# Designing a minibinder against ribosomal protein bL28

The target was large ribosomal subunit protein bL28 from Pseudomonadota.

Target sequence: MSRACELTGKTVQYGNNVSHANNKTRRRFLPNLCNVTLISEVMQQSYRLRISANAVRSVEHRGGLDNFLTKADDKELSQRARLLKRQIVKKKAEQAAA

Starting binder: SDDDEVSIKDVIELRRMFRRAAEEDGDEDAKEALRLLQRMQWTHPHSKKFRRLVRSMMRMVKESGGKLSKDAIRAMKRRLRVARRELDDDQ

Predicted complex (target, then binder):
Amino acid sequence: MSRACELTGKTVQYGNNVSHANNKTRRRFLPNLCNVTLISEVMQQSYRLRISANAVRSVEHRGGLDNFLTKADDKELSQRARLLKRQIVKKKAEQAAA
Amino acid sequence: SDDDEVSIKDVIELRRMFRRAAEEDGDEDAKEALRLLQRMQWTHPHSKKFRRLVRSMMRMVKESGGKLSKDAIRAMKRRLRVARRELDDDQ
């Protein structure tokens, strides 16, 4: 089963293509995604997204959803996140022209 | 009213105020208040305690003309910290 972070598109899959050994020294922390409500200041909207804990930390560290999306390369983003990034960039351009 | 979600506009305004104080004035309480506000928005966007707190803080912002004193920011940080702790305890 694949789980995809709605911001980065990364899936958390345990390997299936080779034998998978349990290893006491490897921690099995968190493949799970969290549902969080993030705000775009540019769009003036909230978005409920299912994202990885790493993505949550990155959004927090960068000071919000807008900064996270605009600083990330498109190849690091999910399809949904790229669509949102394009909307944000367009809205910012409209606000600057007004 | 039945639309009891926290005001997105108010949350955005508060984030902007705390961010400016943190970046322009080096206010560490504002930096922490911004983090607390964001975490509560993530996890408790429908909480009555959170909504009331946001409204209360926005009244203070409006009365100050959009520039908060360091004492006001520290007080807001403390209220956010208490509210988050209480919401986490409520399940």

Nothing was measured in the laboratory: all structures and effects on binding are computational predictions.

## Around the target's strands

The first step, Q41F in the binder's second helix, left computed binding essentially unchanged. Glutamine had rested against target I39, and phenylalanine also reached target T37 and S46. The wider contact brought no clear benefit, so the starting design remained the current lead.

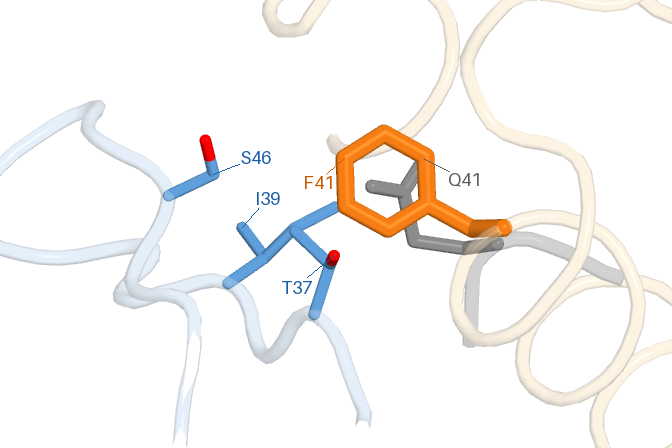
Q41F beside target T37, I39 and S46, with the old side chain gray, the new one orange and target residues blue. These views use one predicted model apiece and draw its polar contacts as dashes; the discussion ignores those that don't recur across predictions.

Together, I12R and Q41K were predicted to destabilize the complex severely and were dropped. I12, in the binder's first helix, had lain against target I39, E41 and Q44. The variant could not be placed reliably, but bringing two positive charges beside hydrophobic I39 was plausibly costly.

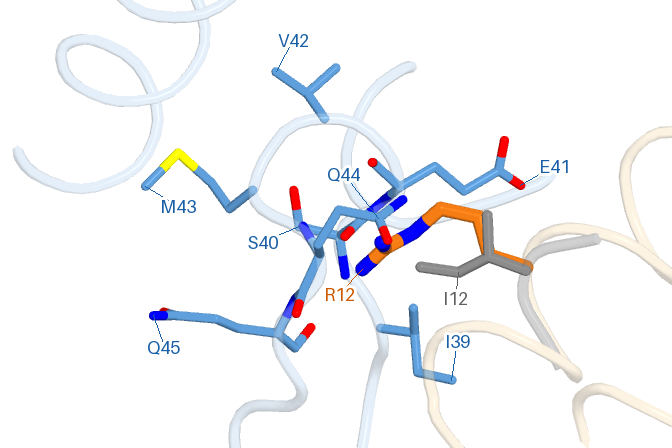
I12R overlaid on the earlier pose, near target I39, E41 and Q44.

With R15M and W42A, computed binding went up, giving a new lead. In the first helix, a salt bridge to target E41 gave way to a methionine that grazed target I39 and E41. In the second, alanine lost tryptophan's contacts with target L38, V56 and E60, but kept V36 and the backbone hydrogen bond to T37. Neither substitution could be credited alone, although the salt bridge and the large ring were evidently dispensable.

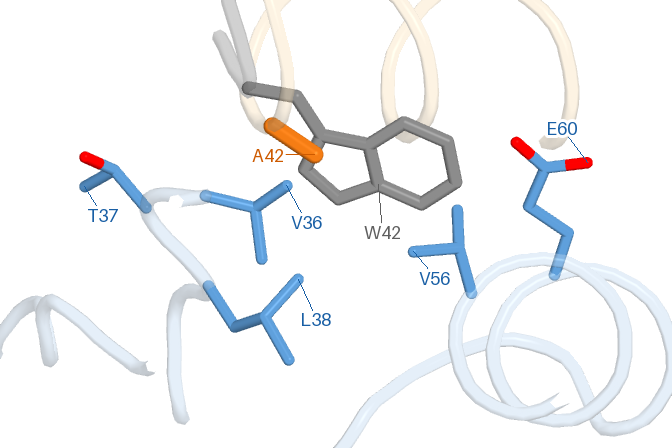
W42A near target V36, T37, L38, V56 and E60.

The combination of V11T, I12L, L34N and R39E was predicted to be highly damaging and was discarded. No dependable pose emerged. Binder V11 and I12 had covered target I39, while L34 had no persistent partner. Binder R39 had formed a salt bridge with target E60, so reversing its charge may have introduced repulsion.

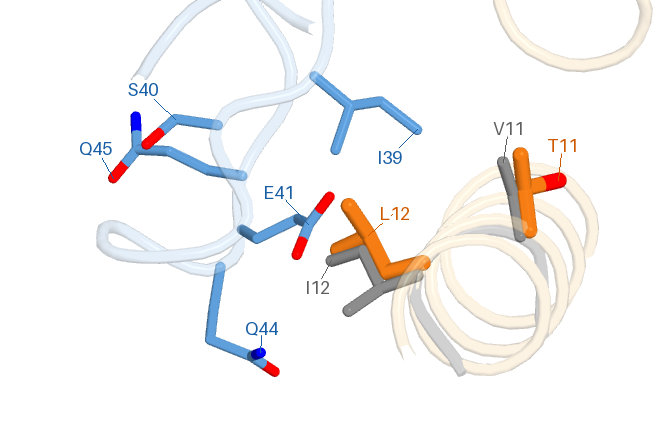
I12L and V11T overlaid on the earlier pose, near target I39, E41 and Q44.

P45I, in the loop after the binder's second helix, was predicted to impair binding and was not kept. Proline had touched target T37, whereas isoleucine's position was uncertain. Proline's rigidity may have helped in this version of the binder, but the contacts offered no explanation.

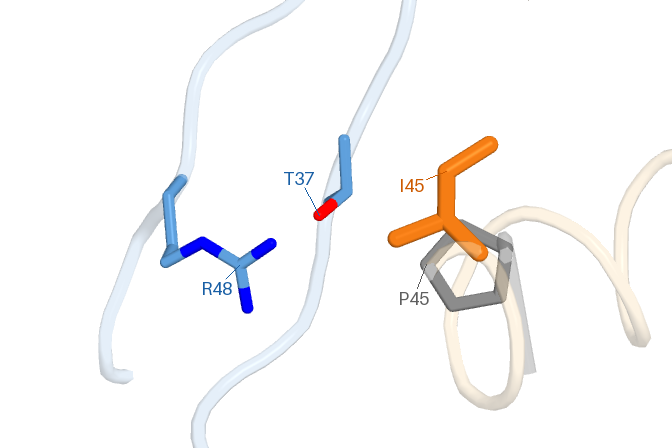
P45I near target T37 and R48.

Computed binding also went down with I8S, leaving the lead unchanged. This first-helix isoleucine had lain against target S46, and the serine variant had no reliable pose. A small polar side chain probably offered too little surface to cover the target's strand.

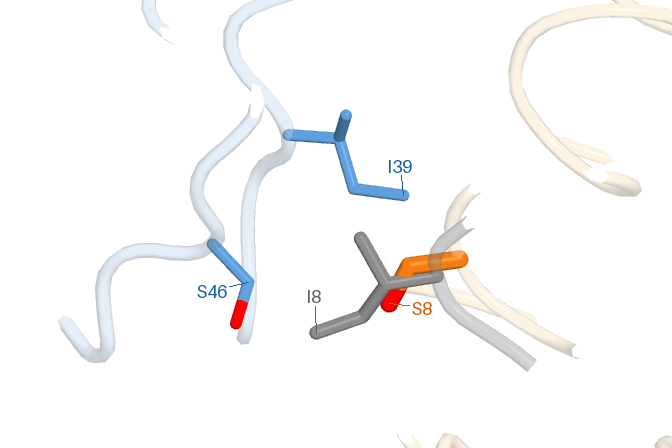
I8S near target I39 and S46.

R19L, L34E, Q41N and A42P were jointly predicted to destabilize the complex greatly and were rejected. With no trustworthy pose, the causes could only be inferred. Leucine could not reproduce R19's salt bridge to target E41 or its hydrogen bond to the backbone of target G63. Proline, which lacks an amide hydrogen, may also have distorted the second helix where A42 bonded to the backbone of target T37.

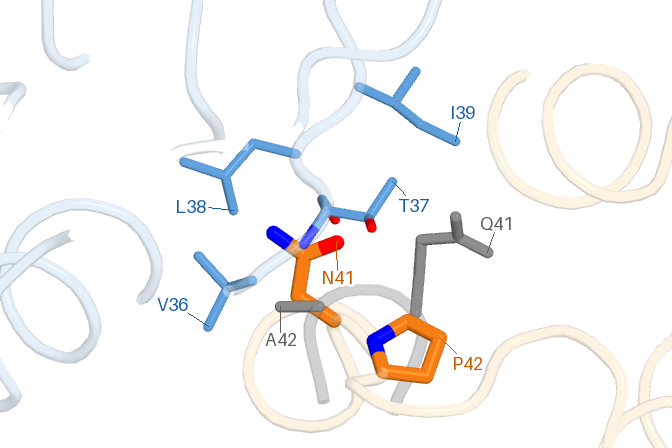
A42P and Q41N overlaid on the earlier pose, near target V36, T37, L38 and I39.

## The binder's second helix and its surroundings

T43Y was predicted to stabilize the complex and entered the lead. Threonine had only brushed target V36, whereas tyrosine lay against target C34, V36 and V56. Its ring probably covered a hydrophobic patch between strand and helix that the shorter side chain could not span.

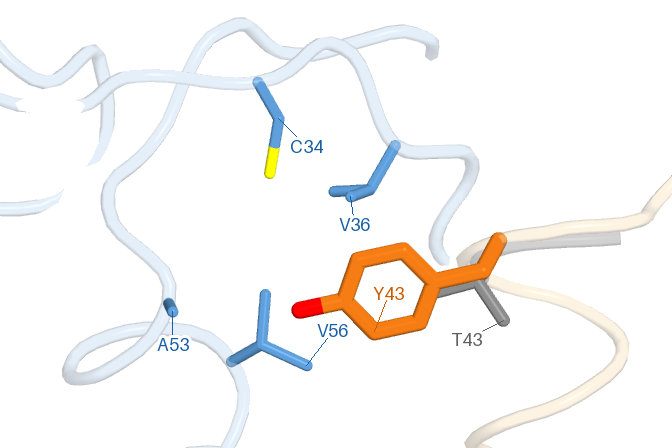
T43Y among target C34, V36, A53 and V56.

The next step, Q41A with K62R, was predicted to be advantageous, and both were retained. Glutamine's contact with target I39 became alanine's light touch on T37 and I39. Position 62, in the binder's third helix, had no lasting target contact before or after. Alanine's preference for helices may have contributed, but the contacts did not explain the gain.

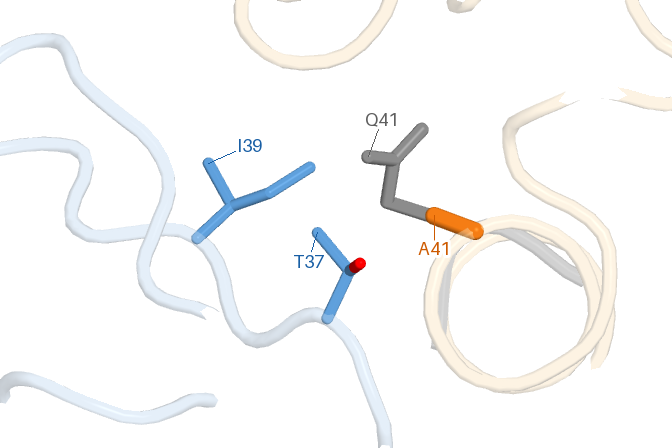
Q41A beside target T37 and I39.

Q38N was predicted to improve binding and was carried forward. Glutamine had pressed against target E60, while the shorter asparagine only skimmed target E60, G63 and G64. Binder R16 also gained a hydrogen bond to the backbone of target E41, suggesting that the smaller residue let the binder settle more favorably.

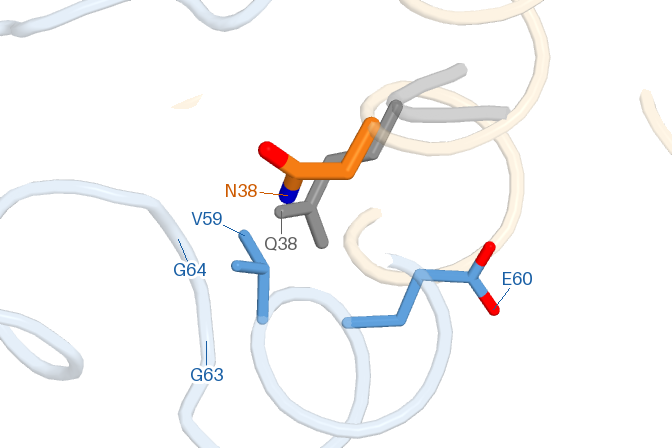
Q38N near target V59, E60, G63 and G64.

Computed binding fell sharply with I12K, R35L, N38H and P45K, and all were abandoned. The variant's pose was unresolved. Lysines replaced nonpolar residues that had met target I39 and T37, histidine added bulk at position 38, and leucine removed a positive charge beside target E60. Any of these might have contributed.

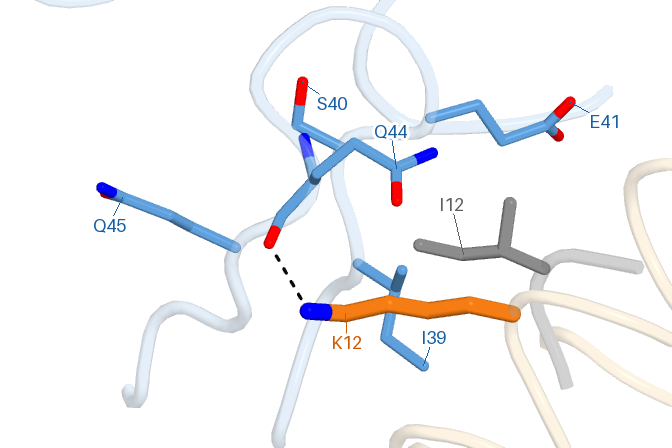
I12K near target I39, E41 and Q44.

## Target I39 and its neighbors

M15W was predicted to impair binding severely and was set aside. Methionine had by then settled against target I39 and E41, but tryptophan kept only I39. Binder R16 and R19 lost their hydrogen bonds to the backbones of target E41 and G63, and binder R35 left target E60. The rigid ring probably shifted the binder at a site that suited a slender, flexible chain.

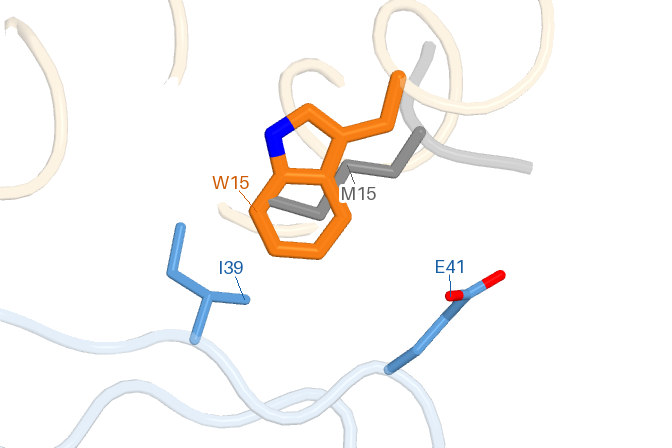
M15W beside target I39 and E41.

A41S with A42Q was predicted to be damaging, and the lead kept both alanines. Serine touched target T37 and I39 as lightly as alanine had. Glutamine preserved the backbone bond to T37 but exchanged target V36 for L38 and a hydrogen bond involving R48. Binder E5 gained a hydrogen bond to target S46, yet M15 lost target E41, and R16 and R19 lost their bonds to the target backbone. The new contacts apparently did not repay those losses.

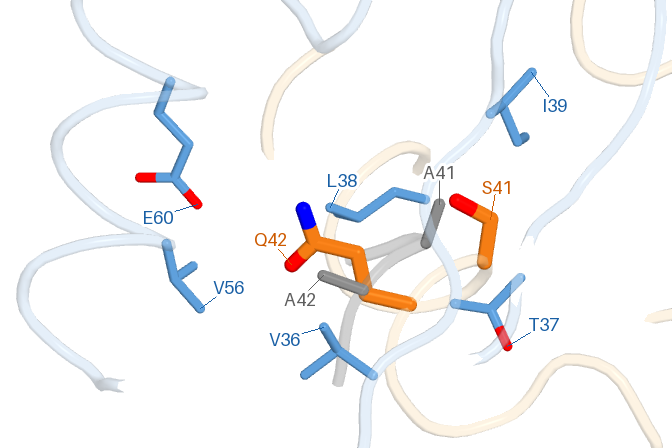
A42Q and A41S near target V36, T37, L38 and I39.

Pairing I12H with M15Y sent computed binding steeply down, and neither was kept. Both original side chains had lain against target I39 and E41. No convincing pose was found, but two polar rings may have crowded a site that favored aliphatic chains.

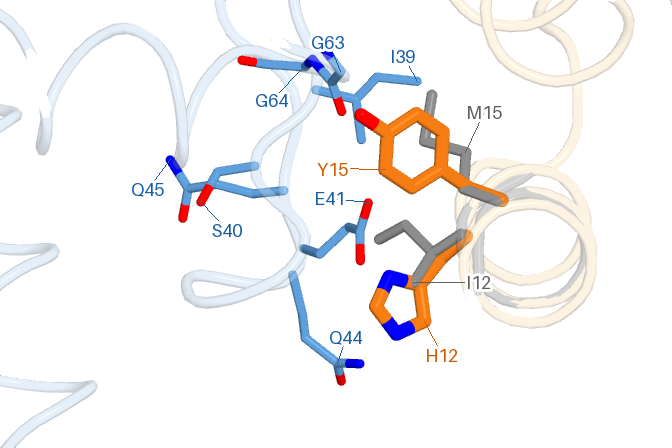
I12H and M15Y overlaid on the earlier pose, near target I39, E41 and Q44.

I8L was predicted to be tolerated, with no clear gain, so isoleucine stayed. In the current lead, I8 touched target I39, Q45 and S46, and leucine kept I39 and Q45. Compared with the serine result, this suggested that hydrophobic bulk mattered more than exact branching.

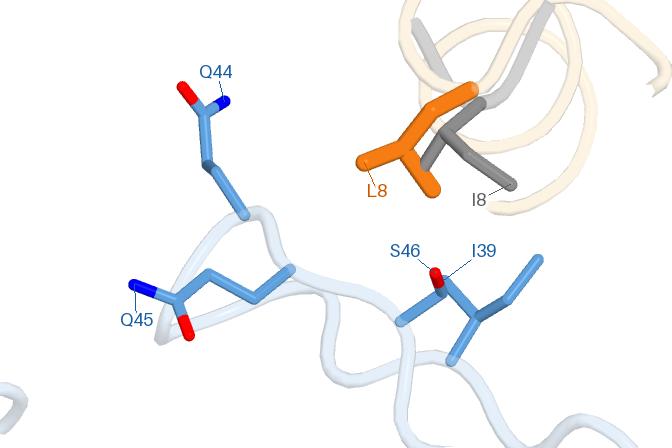
I8L near target I39, Q44, Q45 and S46.

V6E, V11I, P45I and R84A were together predicted to stabilize the complex, and all joined the lead. Binder I11 kept valine's contact with target I39, and I45 kept proline's with target T37. Positions 6 and 84, in the first and fourth helices, made no sustained target contact either way. The larger I11 might have covered I39 better, but the source of the gain was not isolated. P45I alone had lowered computed binding earlier, so it was either offset here or better suited to its new surroundings.

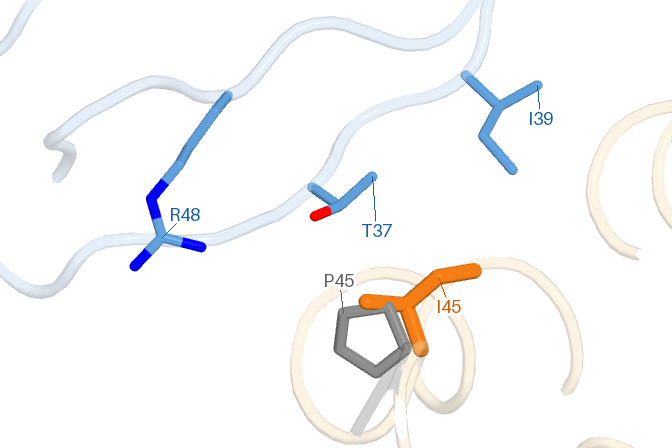
P45I near target T37, I39 and R48.

## The target's loops and E60

L34R, in the binder's second helix, was predicted to destabilize the complex and was not adopted. Leucine had come to rest on target G63. Arginine formed a salt bridge with target E41 and a hydrogen bond to the G63 backbone, but binder R19 lost its own bond to G63. Binder I8 and I12 also lost target I39 and E41, respectively. The new arginine seemed to compete with R19 for the same partners.

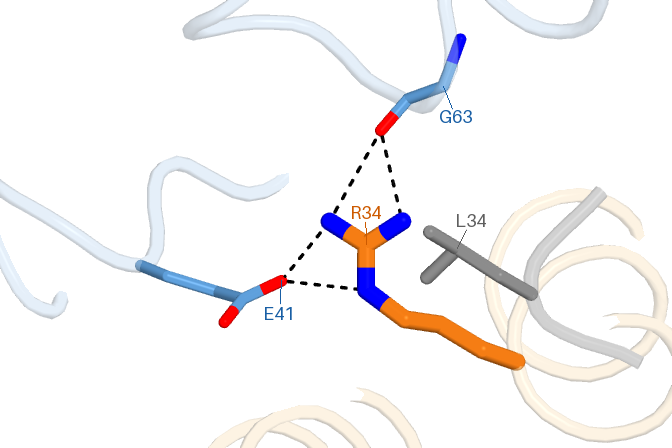
L34R beside target E41 and G63.

M15Q with R39W was predicted to be severely damaging, so the lead stood. Glutamine only grazed target I39, and tryptophan gave up the salt bridge to target E60 for a faint contact. Binder R16 traded its backbone bond for a salt bridge with target E41, R19 lost its bond to target G63, and R35 left E60. Both hydrophobic cover and charge pairing appeared to suffer, though their shares could not be separated.

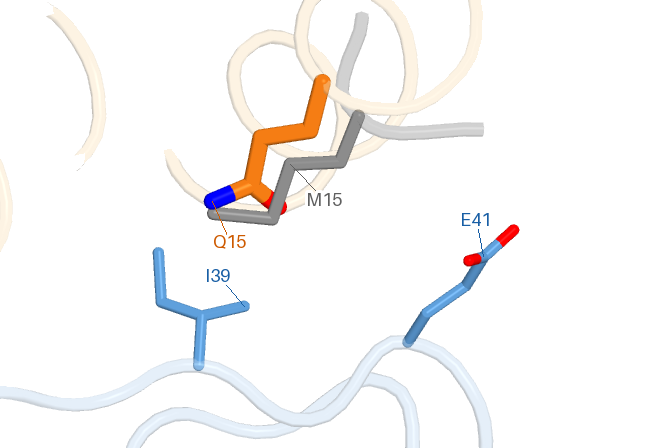
M15Q beside target I39 and E41.

## The interface as a whole

The best design carried V6E, V11I, R15M, Q38N, Q41A, W42A, T43Y, P45I, K62R and R84A. It was predicted to bind far better than the starting design, with a confidently modelled interface.

Final binder: SDDDEESIKDIIELMRMFRRAAEEDGDEDAKEALRLLNRMAAYHIHSKKFRRLVRSMMRMVRESGGKLSKDAIRAMKRRLRVAARELDDDQ

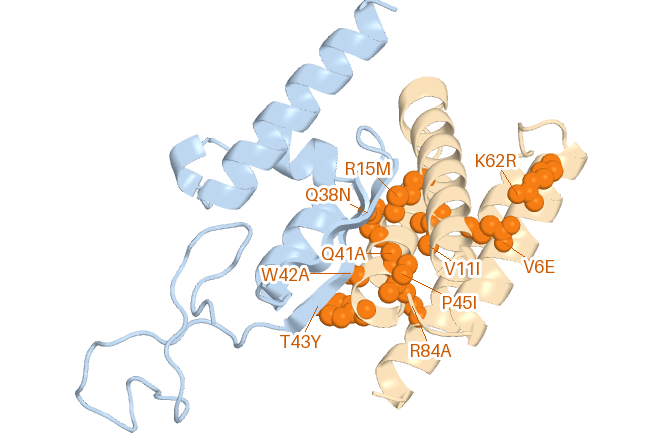
The final complex, with the target pale blue, the binder pale orange and side chains that differ from the start as orange spheres.

The predictions favored aliphatic cover for target I39, supplied by binder I8, I11, I12 and M15. Along the same strand, small A41 and A42 suited the backbone pairing with target T37, while Y43 reached target V36 and V56. Around these hydrophobic contacts, the favored design placed R16 and R19 at target E41, R19 and L34 at G63, and R35 and R39 at E60, with the short N38 nearby.

The predictions disfavored serine at binder position 8, tryptophan at 15 and an extra arginine at 34. They also argued against charge at 12, proline at 42 and loss of arginine at 19 or 39, although those changes appeared only in combinations. Overall, they favored side chains that fitted without displacing the binder's hydrogen bonds to the backbone of the target's loops.